Changes to a minibinder against the toxin RelE

The target was the bacterial addiction module toxin RelE.

Target sequence: MLTIAEVPEYIRRAEKLLTEAERREILDYLAANPKAGDIMEGTGGVRKLRWGRQSRGKSGGVRIIYYFHSDLMPLYLLTMFAKNERANLSRAERNELAGLVDMLVAAWLDR

Starting binder sequence: QKLNSNIDYYFYPYFIFFDKNGKIIYSLVGEDYKVSKDMTKEEAKELLKKIAKEEKDPKKIIIEENDAINKKGEPFTVIALFIFKKYR

Structure prediction before any mutation:
Amino acid sequence: MLTIAEVPEYIRRAEKLLTEAERREILDYLAANPKAGDIMEGTGGVRKLRWGRQSRGKSGGVRIIYYFHSDLMPLYLLTMFAKNERANLSRAERNELAGLVDMLVAAWLDR
Amino acid sequence: QKLNSNIDYYFYPYFIFFDKNGKIIYSLVGEDYKVSKDMTKEEAKELLKKIAKEEKDPKKIIIEENDAINKKGEPFTVIALFIFKKYR
């Protein structure tokens, strides 16, 4: 059983891009499959999950950006973007995520 | 310890990170709130209390202050707000 945290940027984008039902589907899926997303290079282990939206058909997918370490800390939902909005995060954005993840791990695990 | 791993919750975290000198390193409070570079820890707690008051129908609200050490061995403090929500 996993605890899931939604950070403010994730919430803002989820409210814009997804129905409430789709948000719950993502939570249920990630609780059962926390390693499903592919690790993004240069992020310290942040994952990208490709997700299809029911309301948009196959071309309307989103990308869920999240961090999962273990059941010792929450799974962090960090941001998302629509497939047609952008292809990937920039190197600067990936470096920022790596720094954030380092601090989250320290605050939760290295006390 | 800080999280009850036996509770099937999800939550919204808000974080403000301070270096050893009491200066803000990073904040994760969303676009609707502004964090000044010179904000003190006490002012950060008041901002987080304001954010908490604006949340509708929380199951539980926790504000914590914790010290930790980053990968480089540098101490930092995180002031965190956790807003717990009903999962279903």

Every structure and every effect on binding described here came from computational prediction, and none was measured.

Round 1 tried L3F, in a loop near the binder's N terminus, and computed binding stayed about level. Neither leucine nor phenylalanine made a steady contact with the target, so the larger ring apparently had no surface to cover. The starting design remained the incumbent.

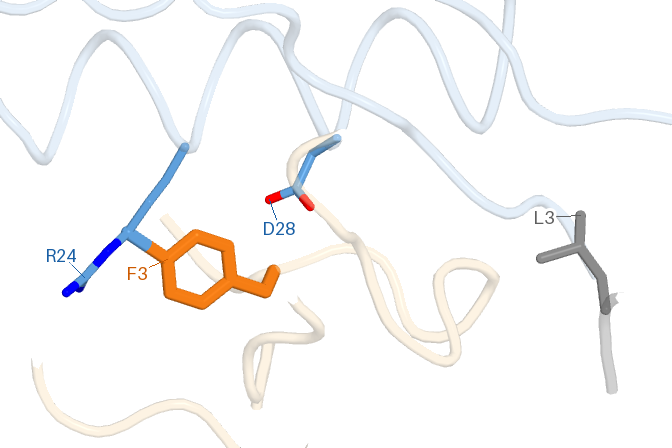
L3F near target R24 and D28, with the old binder laid onto the new pose, the old side chain in gray, the new one in orange and target residues in blue. Dashes in these pictures mark polar contacts in a single prediction; the text counts only contacts that most of the models share.

Round 2 combined Y12M/F82V, in the binder's first and fourth strands, with no real movement in computed binding. Binder Y12 had rested against target E6 and I11, and methionine kept only I11. The short valine lost the contact that F82 had made with target W108. Meanwhile binder I25 reached target M103, and binder A68 and F76 reached target A107, which may have offset the losses. Neither change was kept.

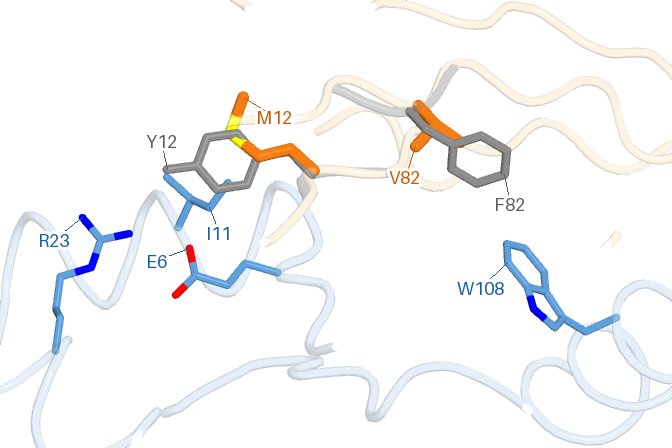
Y12M/F82V with target E6, I11, R23 and W108.

In round 3, Y87F in the binder's C-terminal loop left computed binding essentially unchanged. Removing the hydroxyl removed a hydrogen bond to target D28, while the ring stayed against target L27 and also met R24. The hydrogen bond therefore seemed dispensable, at least with an aromatic ring still in place. The incumbent kept its tyrosine.

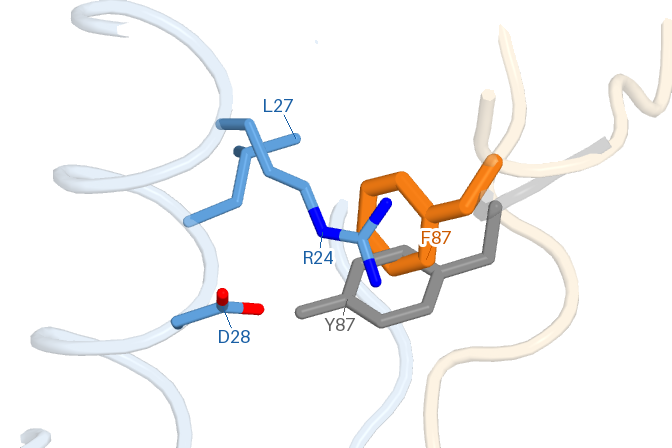
Y87F with target R24, L27 and D28.

Round 4 made two changes in the fourth strand, F76N/F82L, and computed binding went down. Binder F76 had covered M103 and A106 on a target helix, and binder F82 had touched target W108. Neither replacement held a steady contact, and a new salt bridge from binder K71 to target D102 did not make up the difference. Since round 2 had tolerated losing the contact at position 82, the small, polar asparagine was the likelier cause, though it was not tested alone. The pair was dropped.

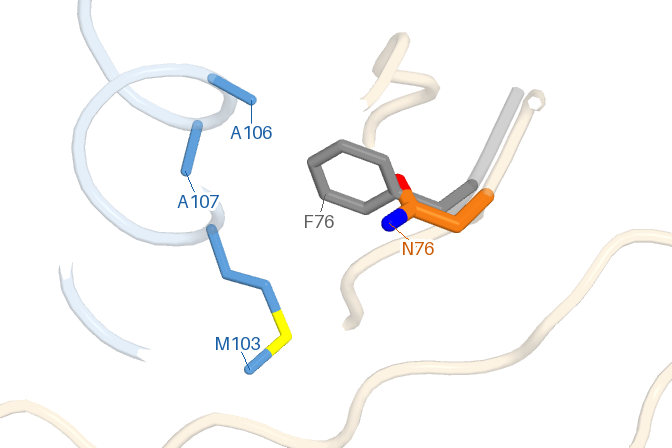
F76N with target M103, A106 and A107.

Computed binding held steady in round 5, which tested F82I by itself. Isoleucine lay against target W108 as phenylalanine had, suggesting that this contact did not need a second aromatic ring. The incumbent was unchanged.

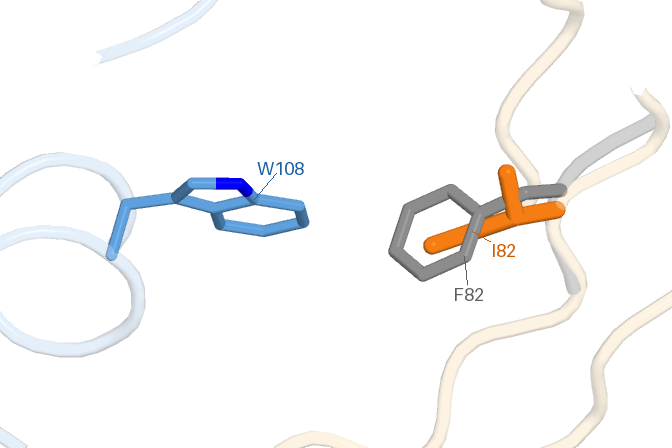
F82I with target W108.

Round 6 put F17Q into the first strand, and computed binding fell sharply. Binder F17 had sat against target L100 and M103, two nonpolar side chains on one face of a helix. With glutamine, the binder could no longer be placed reliably on the target, so there were no new contacts to interpret. A polar amide is costly to bury without hydrogen-bond partners, and it probably could not replace the ring as a hydrophobic anchor. F17 was retained.

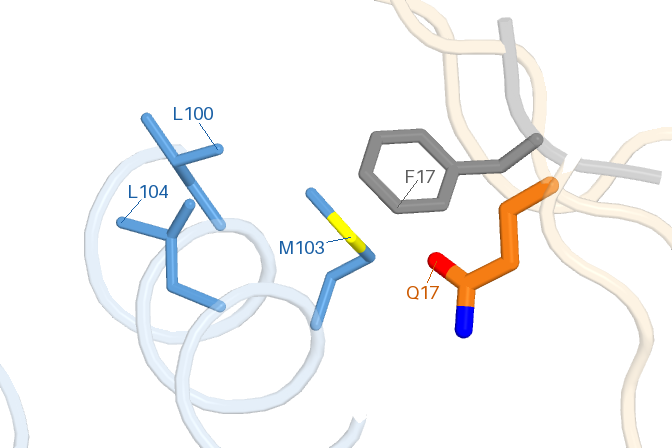
F17Q with target L100, M103 and L104.

Round 7 paired L28F/F82Y, in the second and fourth strands, and computed binding came out about the same. Binder L28 had touched target V7 and P8, whereas phenylalanine touched V7 and L100, trading one nonpolar neighbor for another. Tyrosine at binder position 82 preserved the contact with target W108. Neither change was carried forward.

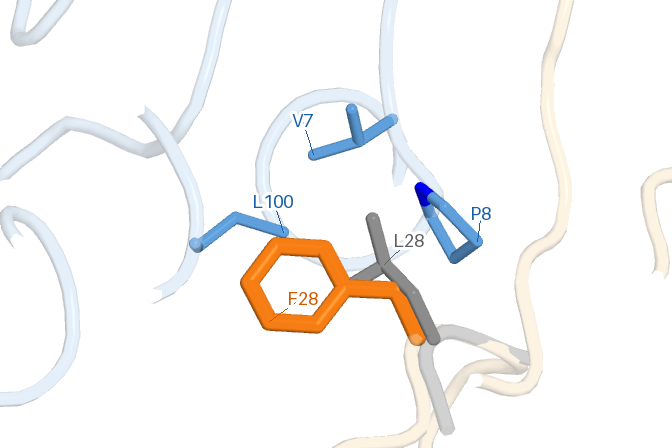
L28F with target V7, P8 and L100.

K2R, in the binder's N-terminal loop, made no appreciable difference to computed binding in round 8. The change preserved the positive charge, and neither side chain engaged the target consistently, so there was little for it to alter. The starting design was still the incumbent.

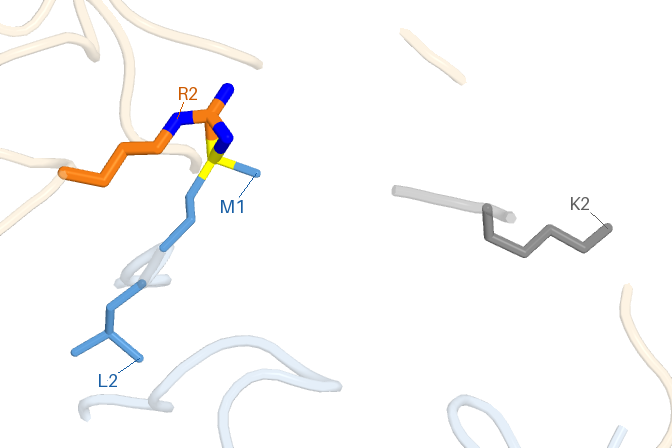
K2R near target M1 and L2, with the old binder laid onto the new pose.

Round 9 introduced D8Y/F76Y, in the loop before the first strand and in the fourth strand, and computed binding dropped. Binder D8 had touched only target M1, while tyrosine reached target I4, L27 and A31 and hydrogen-bonded to D28. Binder Y87 lost its own contacts with target L27 and D28, so the two tyrosines may have competed for one site. Binder Y76 stayed on target M103 and bonded to its backbone but left A106. Elsewhere, binder Y26 lost target L100 and binder K71 gained a salt bridge to target D102. The effects of the two changes could not be separated, and both were discarded.

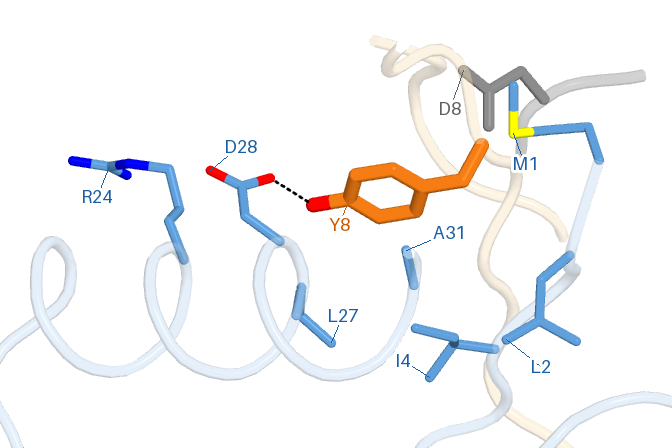
D8Y with target M1, L2, I4, R24, L27, D28 and A31.

With F11R in the first strand, round 10 sent computed binding down. Binder F11 had nestled among target T3, A5, P74 and W108, while its backbone hydrogen-bonded to that of target I4 and E6, as neighboring strands do in a sheet. Arginine merely grazed target E6. Binder Y12 also lost target E6, and binder Y87 lost its hydrogen bond to target D28. A charge in this largely nonpolar site probably disturbed the strand pairing, and the change was rejected.

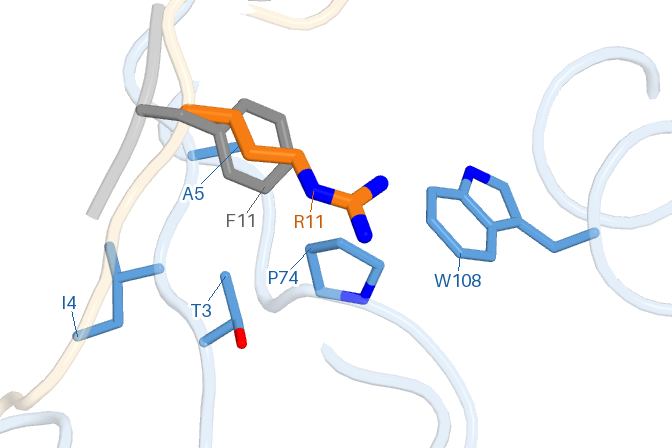
F11R with target T3, I4, A5, P74 and W108.

Round 11 tried R88K at the binder's C terminus, and computed binding went up. Arginine had only brushed target R24, whereas lysine settled against it, bringing two positive charges close together. That contact did not readily explain the gain. The R88K design became the incumbent, and its modelled contacts, which differed somewhat from those of the start, became the reference.

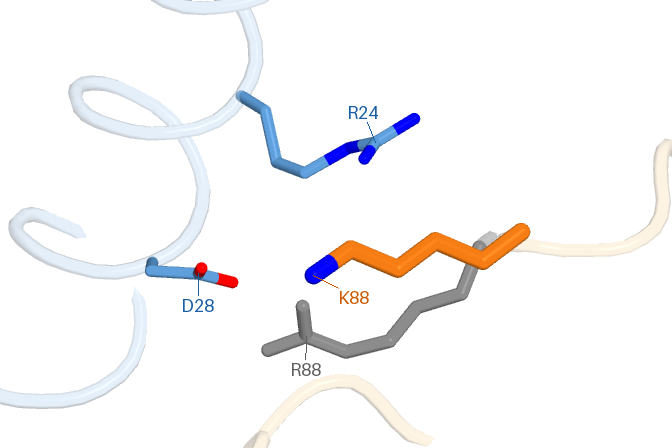
R88K with target R24 and D28.

Round 12 added E31K/F76H, in the loop after the second strand and in the fourth strand, and computed binding went down steeply. Binder E31 had formed a salt bridge with target R12, and lysine stayed beside that arginine with a like charge. Binder F76 had covered target M103, A106 and A107, but histidine scarcely reached M103. Binder N6 and D8 also lost their backbone hydrogen bonds to target L2, and new contacts at binder L28 and K71 did not compensate. Both charge repulsion and the loss of nonpolar cover may have contributed. The pair was not kept.

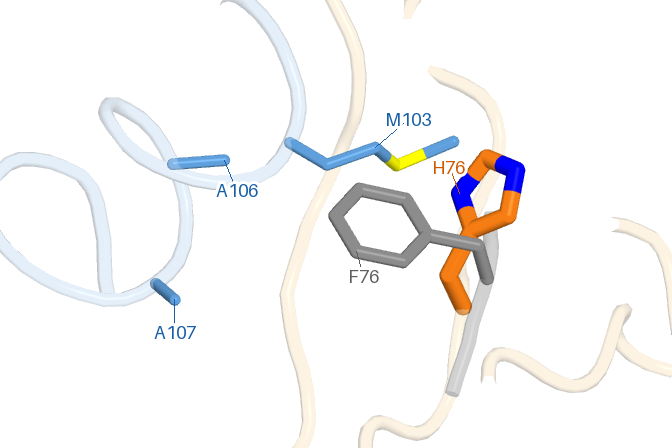
F76H with target M103, A106 and A107.

Round 13 tested L28F alone, and the result was a large fall in computed binding. Both the incumbent's leucine and the new phenylalanine touched target L100, so the local contact explained little. Farther away, binder N6 lost its backbone bond to target L2 and its contact with A31, binder I7 left target I4, and binder L3 met target P74. The ring may have shifted how the binder sat. Because L28F had been tolerated alongside F82Y in round 7, before R88K, any such penalty seemed to depend on the rest of the design. Leucine stayed.

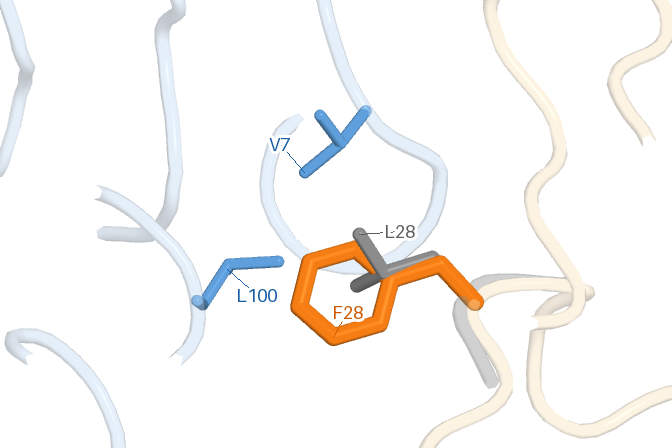
L28F with target V7 and L100.

In round 14, N66K in the third strand raised computed binding. Asparagine had made only glancing contact with target R111, while lysine lay along target A107 and W108, where its long hydrocarbon stem plausibly served as a nonpolar surface. Binder F15 also gained a contact with target W108, binder E64 hydrogen-bonded to that tryptophan, and binder A68 reached target A107. These gains apparently outweighed the loosening of binder Y9 from target T3 and I4 and a lost hydrogen bond between binder Y26 and target E96. N66K joined R88K in the incumbent.

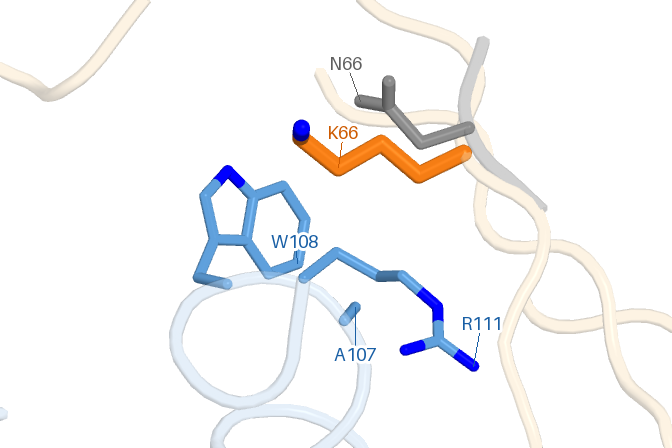
N66K with target A107, W108 and R111.

Round 15 made F11I in the first strand, and computed binding rose. Isoleucine kept the contacts with target T3 and A5 and the backbone bonds to I4 and E6, although contact with target P74 was less consistent. Binder Y26 regained its hydrogen bond to target E96. Unlike the arginine tried here earlier, isoleucine is nonpolar, and its beta-branched shape favors strands, which may have helped the pairing. The change was carried forward.

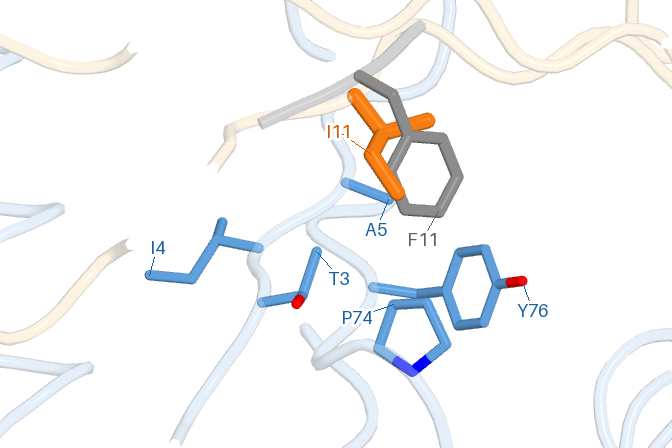
F11I with target T3, I4, A5, P74 and Y76.

Round 16 combined Y9K/L28I, in the first and second strands, and computed binding went up. Binder Y9 had only skimmed target T3 and I4, whereas lysine rested on T3 and restored the backbone hydrogen bond to I4. Binder I28 kept target L100 and added P8, and binder Y87 gained contact with target D28. Tighter strand pairing or a better nonpolar fit could each account for the result, and neither change was isolated. Both entered the incumbent.

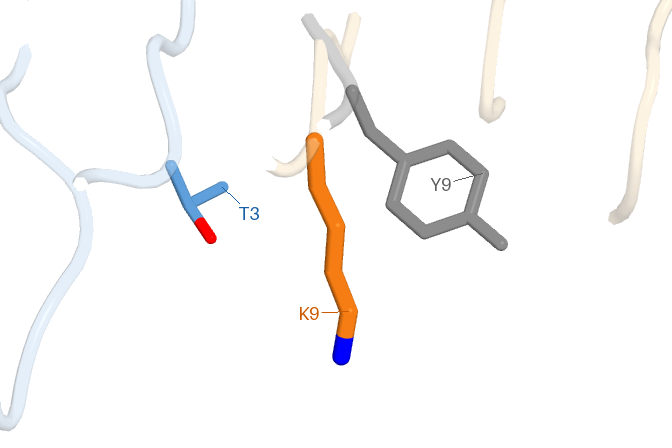
Y9K with target T3.

Round 17 tried E31G in the loop after the second strand, and computed binding barely moved. Glycine gave up the salt bridge to target R12, but it also removed a negative charge from beside target E9, so the two effects may have cancelled. This suggested that loss of the salt bridge was not enough to explain round 12. The incumbent kept E31.

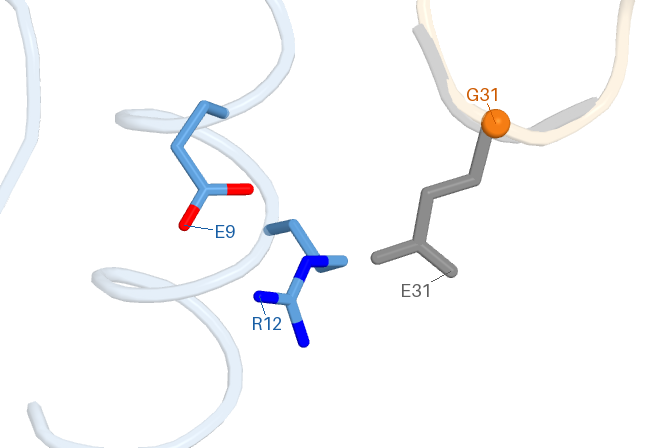
E31G with target E9 and R12.

The best design was the incumbent from round 16, carrying Y9K/F11I/L28I/N66K/R88K. Its computed binding was far above that of the start, and its interface was predicted with confidence.

Final binder sequence: QKLNSNIDKYIYPYFIFFDKNGKIIYSIVGEDYKVSKDMTKEEAKELLKKIAKEEKDPKKIIIEEKDAINKKGEPFTVIALFIFKKYK

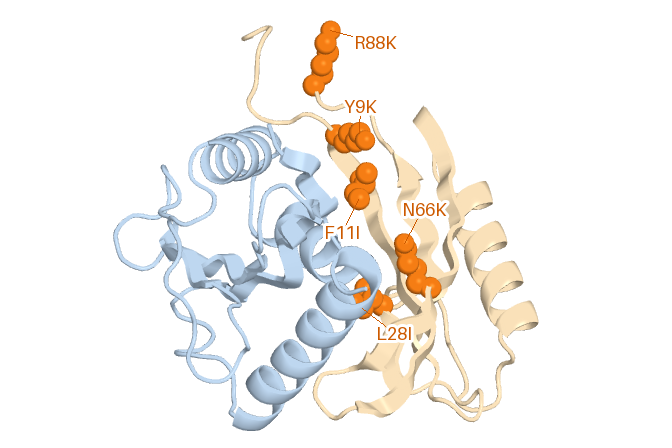
The whole final complex, with the target in pale blue, the binder in pale orange and the side chains that differ from the start as orange spheres.

Taken together, the predictions favored a binder that paired with the target's N-terminal strand and covered the nonpolar face of its C-terminal helix. Binder N6, D8, K9 and I11 supplied backbone hydrogen bonds to target L2, I4 and E6, with binder I7, Y10, Y12 and P13 adding side-chain contacts alongside. Binder position 11 did best with a branched nonpolar residue. Lysine at 9 and isoleucine at 28 were favored as a pair.

On the helix, the predictions favored nonpolar rings at binder position 17, against target L100 and M103, and probably at 76, against target M103, A106 and A107, although 76 was only ever changed with a partner. At binder position 66 they favored the reach of lysine toward target A107 and W108, a tryptophan also met by binder F15 and E64. Lysine was preferred to arginine at binder position 88 for no evident structural reason, and positions 2, 3, 82 and 87 tolerated the single changes tried.

The changes to avoid, by these predictions, were arginine at binder position 11, glutamine at 17 and, in at least one background, phenylalanine at 28. On the weaker evidence of paired changes, they also argued against more polar residues at binder position 76, tyrosine at 8, and a positive charge at 31 facing target R12.